Designing a minibinder against a DUF488 domain-containing protein

The target is a DUF488 domain-containing protein from Oceanidesulfovibrio indonesiensis.

Target sequence: METPIMPTNKIGMSYYGKESQFQNPVGITSGIPSGSSLSSNRHAPWLSPPFDISAKFNKGEISYAALKEIYRQLVAIDLEQFRCTIDALFDRFGNGIVLLGCQKNPSKCHRSILAEFINEHTEHQAVEVSEQHQLIEVDYAQIIADNPL

Starting binder sequence: MRRRLTSEERRERILEAMEAFEEAKRELEELFGEERMRGQEVPFGAIFEDFLSGRPSEETLRAFKEVLPADPEVQRRAEEILRRAARR

Co-folded model of the target and the binder:
Amino acid sequence: METPIMPTNKIGMSYYGKESQFQNPVGITSGIPSGSSLSSNRHAPWLSPPFDISAKFNKGEISYAALKEIYRQLVAIDLEQFRCTIDALFDRFGNGIVLLGCQKNPSKCHRSILAEFINEHTEHQAVEVSEQHQLIEVDYAQIIADNPL
Amino acid sequence: MRRRLTSEERRERILEAMEAFEEAKRELEELFGEERMRGQEVPFGAIFEDFLSGRPSEETLRAFKEVLPADPEVQRRAEEILRRAARR
């Protein structure tokens, strides 16, 4: 098994259950799942949507589109803070970061919203890490068009 | 200083907030157990924003305390940890 080496200009995106396959996994959910082997200090919950919004999304009470709009509004309040927050991840965790969401399907996970805004507002490039450990450049903005409602 | 912060100054403040948050999280885990702190919709993200501002909101503190045991001593110690960390 050969885990891909993460290029310095890319941020990997994946999900819990895969964390032991990566050199530098970081959880981006409000809490680390109880079944995860991820160490508790590898946790960046500040990249999660607000707690009450995350809970509603997970219960199906708000749509992906609604979640994205809320996240977009929060990022837009201070784009420089967002950029600095993403840069600070590298200061805290080092290079080769792979961010872990809770859902296997990226179209059902806030990591795809975060990835879209990383690509739009920072110099980094978010990529999915496939089941075969290939780096996949996803058109994250297109996800909404493919999954109405 | 009243100037707009440079990108480096903003990044340093964010790193300080991360450190303060991580210290509070570690203290809570030592008191209540790491497993109790997992698997819940814990409002760590909202608390981080309050640490960045230096003033935790009462709503955020109450929401976090609702995921901890109702024991008054546990609640008091959790609040003390969070307020102390936010003052840094």

All structures and outcomes here are computed predictions, and none has been tested by experiment.

The first variant, E29I, underperforms the starting design in silico. Glu29, in the binder's first helix, hydrogen-bonds to target Ser40. Isoleucine has no polar group to keep that bond and only grazes the serine. The nearby bond from binder Lys25 to target His43 also disappears, suggesting that this edge of the site needs polar partners. The start remains the working design.

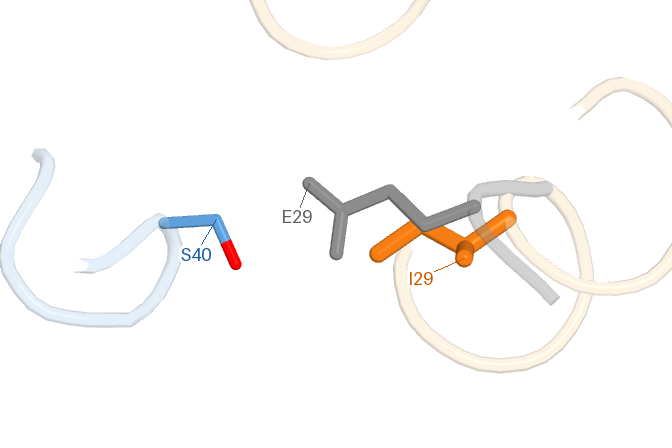
E29I near target Ser40, with the old side chain in gray, the new one in orange and target residues in blue. Each close-up shows one of several predicted models, with close polar atoms joined by dashes; a bond that most other predictions lack is treated as absent in the text.

With L15Y+E41K+F48H, predicted affinity falls sharply. Binder Leu15 had rested against target Ala88 and Asp91, Glu41 against Phe51, and Phe48 against Trp46. The variant cannot be placed reliably on the target. Making two hydrophobic contact residues more polar while reversing a charge could be costly in several ways, and no single substitution can be blamed.

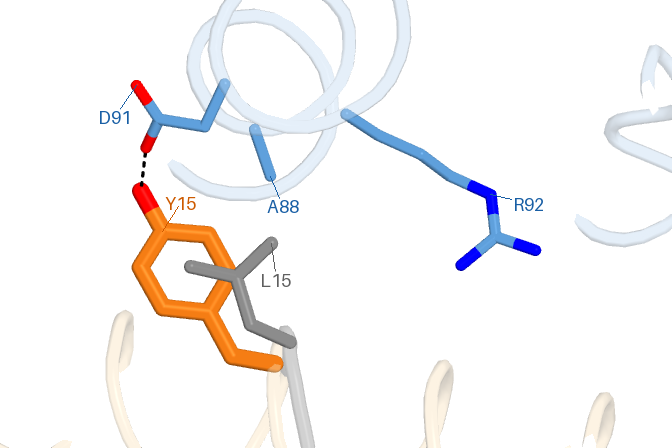
L15Y beside target Ala88, Asp91 and Arg92.

F44I is a much poorer predicted binder. Phe44, in the binder's second helix, lies against target His43 and Pro45, and with isoleucine no dependable binding geometry emerges. Both side chains are hydrophobic, so the size and flat face of the ring probably matter.

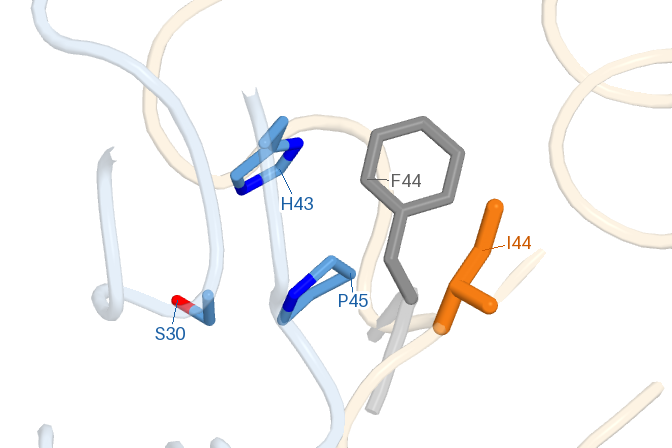
F44I with target Ser30, His43 and Pro45.

R38V makes the modelled interaction far weaker. From a binder loop, Arg38 touches target Ser34 and hydrogen-bonds to the backbone of Ser36 and Leu38. The valine variant has no convincing bound arrangement, plausibly because its short side chain can neither reach that backbone nor donate hydrogen bonds.

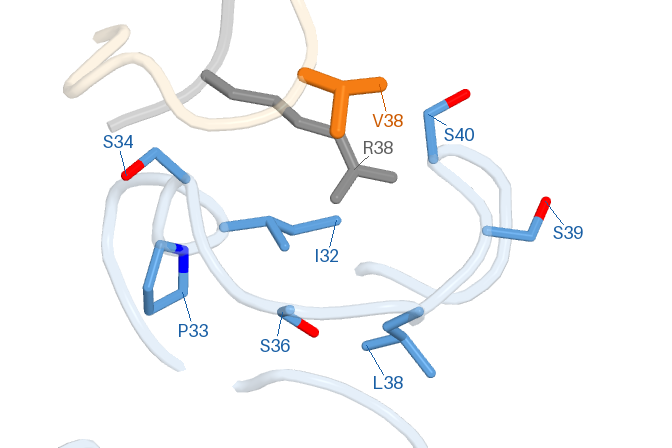
R38V beside the target loop from Ile32 to Ser40.

P43I also underperforms badly in silico. Binder Pro43 contacts target Phe51, and its replacement leaves the complex uncertain. Isoleucine could supply nonpolar contact too, so proline's contribution may be to restrain the backbone just before the second helix.

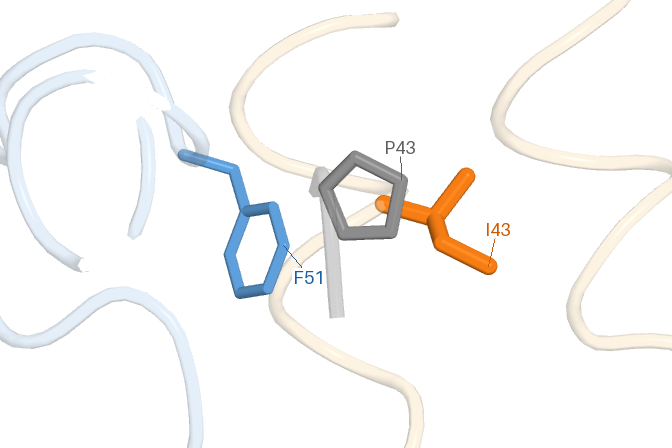
P43I next to target Phe51.

Predicted affinity rises with E41Y+E49M+V74T. In the binder loop, Glu41 had touched target Phe51, whereas Tyr41 packs against Ala55 and hydrogen-bonds to Asn58, using both its ring and its hydroxyl. Binder Ala63 now meets target Phe51. Position 49 only brushes target Gln81 before and after, and position 74 has no lasting contact. Tyrosine is thus the likeliest contributor, although it is not tested alone. All three substitutions enter the working design.

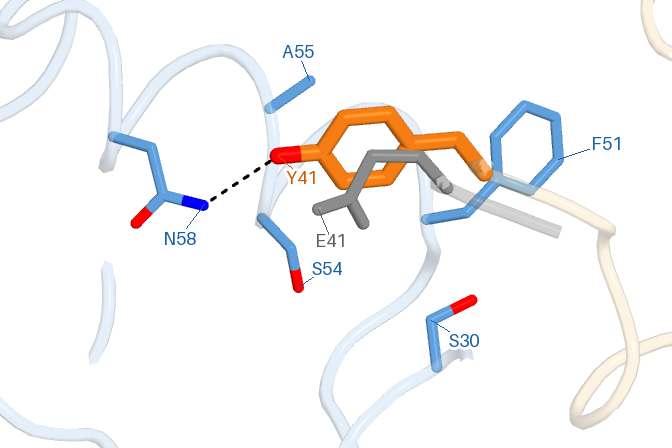
E41Y among target Ser30, Phe51, Ser54, Ala55 and Asn58.

For F21Y, the modelled interaction gets much weaker. Either ring, in the binder's first helix, lies against target Pro45 and Trp46. The losses occur elsewhere: binder Lys25 releases target His43, Gly39 loses its backbone bond to target Ile32, and Tyr41 leaves target Ala55. The added hydroxyl may be hard to accommodate among these particular neighbors.

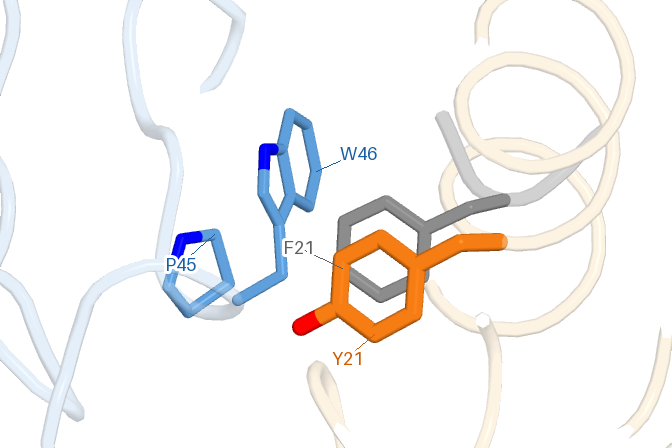
F21Y against target Pro45 and Trp46.

R38K+Q40S+Y41V is a poorer predicted binder than the working design. Binder Lys38 keeps arginine's contact with target Ile32 and its bond to the Ser36 backbone, but loses Ser34 and the bond to Leu38. Val41 touches target Phe51 instead of Ala55 and Asn58, while position 40 gives up only a marginal contact with target Gly31. Smaller side chains with less hydrogen-bonding capacity appear to hold this region less well.

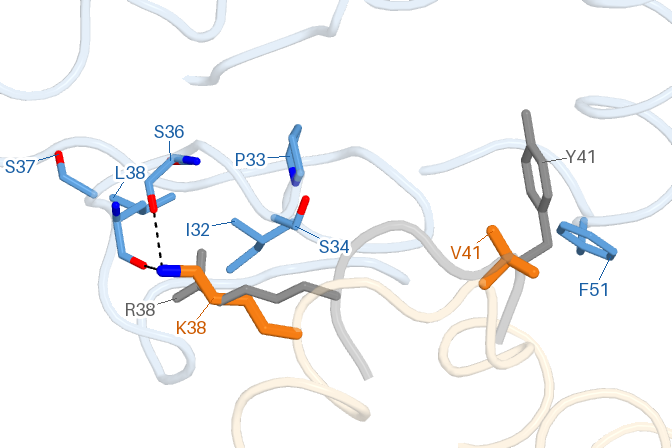
R38K and Y41V with target Ile32, Ser34, Ser36, Leu38 and Phe51.

F21Y+E22S+K25M leaves predicted affinity about the same. Binder Tyr21 keeps its packing on target Pro45 and Trp46 and now hydrogen-bonds to His43. Met25 abandons lysine's bonds to target His43 and Ser40, and Ser22 replaces a salt bridge to target Arg92 with a hydrogen bond. The tyrosine that was so costly alone is tolerated here, perhaps because removing Lys25 frees His43 to partner its hydroxyl. The working design is unchanged.

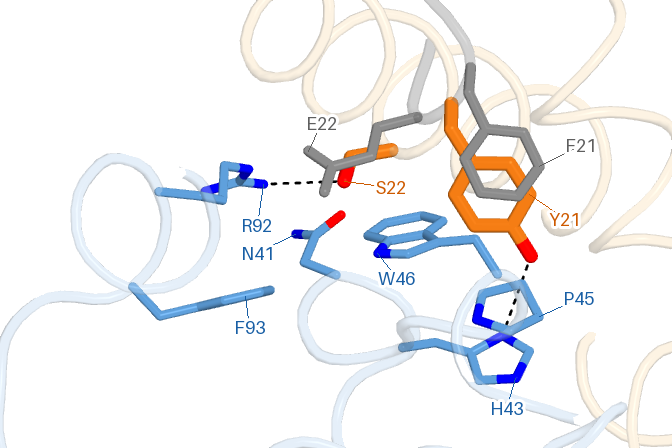
F21Y and E22S near target His43, Pro45, Trp46 and Arg92.

R10N+Y41Q+G45A underperforms in silico. Arg10, in the binder's first helix, forms a salt bridge with target Asp78 and packs against Glu80 and Cys84. The shorter, neutral asparagine keeps only Cys84. Binder Gln41 trades target Ala55 and Asn58 for Phe51, and Ala45, like glycine, scarcely reaches the target. Losing either the charge pair or the tyrosine could account for the decline.

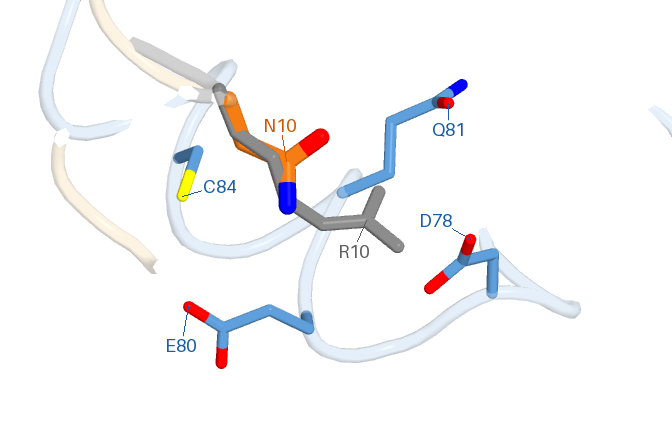
R10N with target Asp78, Glu80, Gln81 and Cys84.

The modelled interaction gets stronger with V42T+R62E+L68F. Val42, in the binder loop, had hardly touched target Ser30. Threonine is similar in shape but carries a hydroxyl, and Thr42 hydrogen-bonds with Ser30 and packs against Gly31. Binder Tyr41 adds contacts with target Phe51 and Ser54, and Val67 also reaches Phe51. Positions 62 and 68 make no steady target contact, so threonine offers the most direct explanation, though indirect help is possible. This variant becomes the working design.

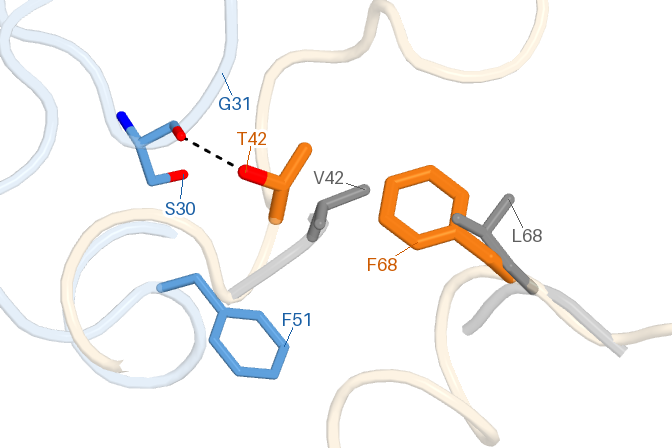
V42T and L68F with target Ser30, Gly31 and Phe51.

Predicted affinity falls steeply for L15F+F44Y+F48Q. The binder shifts on the target. Its position 15 loses target Ala88 and Asp91, position 44 loses His43 and Pro45, and position 48 exchanges Trp46 for a glancing touch on Pro45. Binder Lys25 and Glu29 also lose hydrogen bonds. These hydrophobic positions seem sensitive to added bulk or polarity, although their effects cannot be separated here.

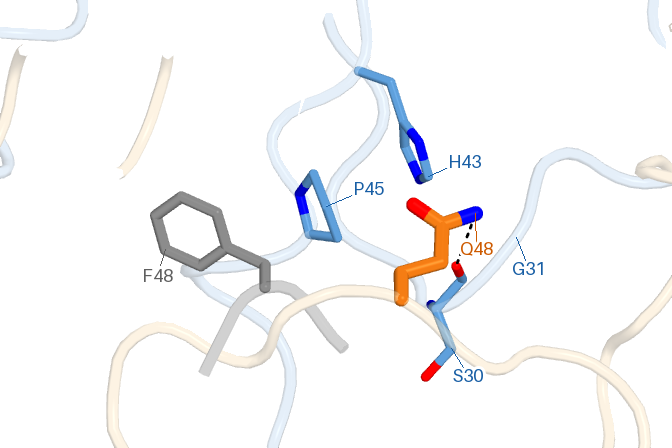
F48Q near target Ser30, Gly31, His43 and Pro45, with the old binder laid onto the new pose.

E12R performs about as well as the working design in silico. Although position 12 belongs to the binder's first helix, neither side chain engages the target consistently, which probably explains why a charge reversal matters so little. Glu12 stays.

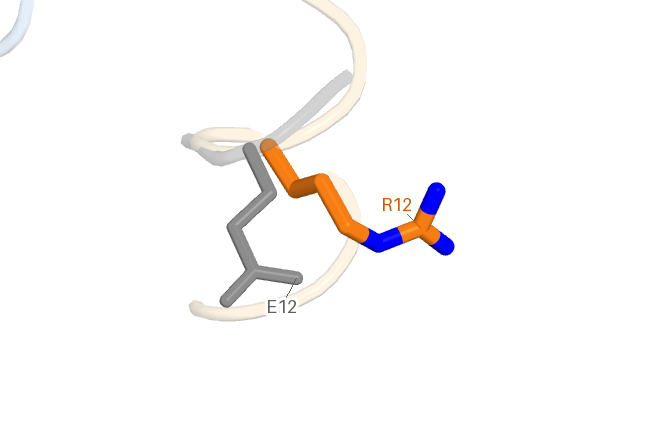
E12R, with no target residue close enough to be drawn.

E34K+R36G+S53T is a far poorer predicted binder. Binder Glu34 had only a faint contact with target Ser40, and positions 36 and 53 have no steady contact before or after. Yet binder Glu29 loses target Ser40, Arg38 loses Ser34, and Gln40 loses its backbone bond to Ser30. The charge reversal or the flexible glycine may disturb the loop that presents these contacts.

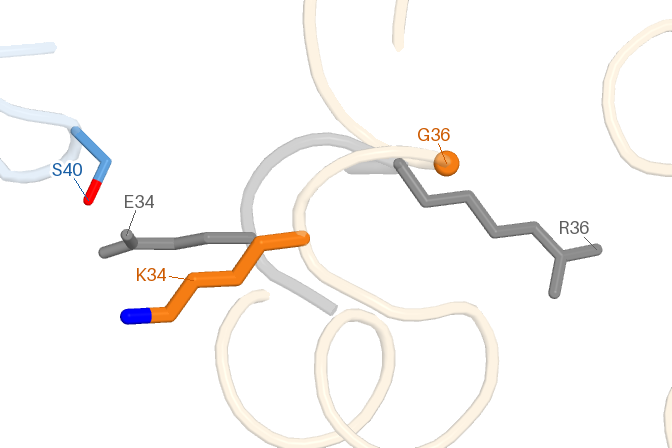
E34K and R36G with target Ser40.

With K25Y+R38D+Q40D, the modelled interaction weakens drastically. Binder Lys25 and Arg38 had donated hydrogen bonds to the target backbone, and Gln40 had bonded to target Ser30 and Gly31 and touched Cys102. No trustworthy complex is found for the variant. Aspartate cannot replace arginine as a donor, consistent with the result for R38V, but the other substitutions may add to the damage.

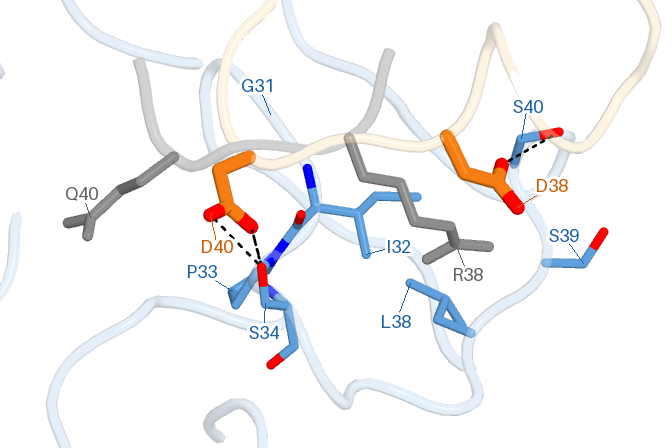
R38D and Q40D near target Gly31, Ile32, Ser34, Leu38 and Ser40.

P56I outperforms the working design in silico. Neither residue at this binder loop position makes steady contact with the target. Elsewhere, binder Thr42 gains packing against target Ser30, while Pro43 leaves target Phe51. These small changes do not clearly explain the gain, and the substitution is kept.

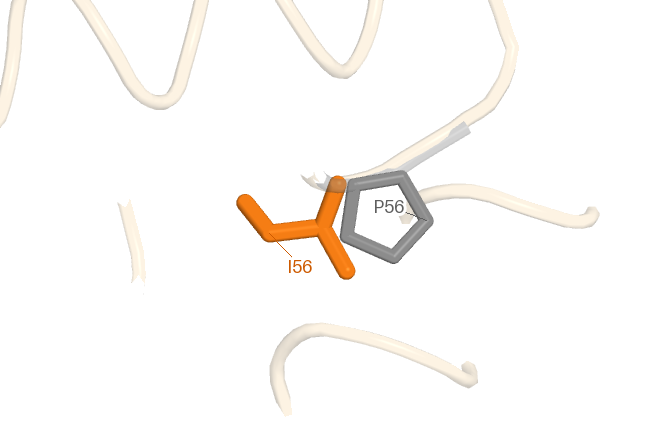
P56I, with no target residue near enough to be shown.

The best design carries E41Y+V42T+E49M+P56I+R62E+L68F+V74T. It has a confidently modelled interface and is a far better predicted binder than the start.

Final binder sequence: MRRRLTSEERRERILEAMEAFEEAKRELEELFGEERMRGQYTPFGAIFMDFLSGRISEETLEAFKEVFPADPETQRRAEEILRRAARR

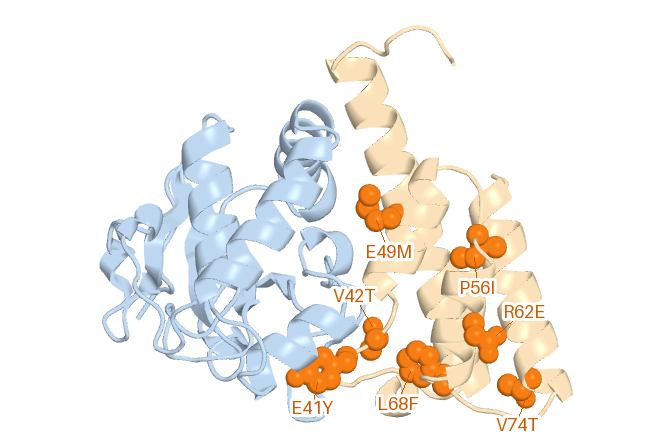
The final complex, with the target in pale blue, the binder in pale orange and side chains that differ from the start as orange spheres.

For this target, the predictions favor a hydrophobic center bordered by hydrogen bonds. Binder Phe21, Phe44 and Phe48 cover target His43, Pro45 and Trp46, while Ile14, Leu15 and Met18 lie along the target helix bearing Cys84 and Ala88. At the margins, binder Arg10, Arg11 and Glu22 pair with target Asp78, Asp91 and Arg92, although the last pairing can be traded away in combination.

The target's serine-rich loop is best served in these models by polar partners: arginine at binder position 38 for its backbone, glutamate at 29 for Ser40, and threonine at 42 for Ser30. Tyrosine at 41 suits target Phe51, Ser54, Ala55 and Asn58, and proline is preferred to isoleucine at 43. The predictions argue against shortening Arg38, removing the ring at 44, adding a hydroxyl at 21 without changing its neighbors, or assuming that a loop residue is expendable because it does not touch the target.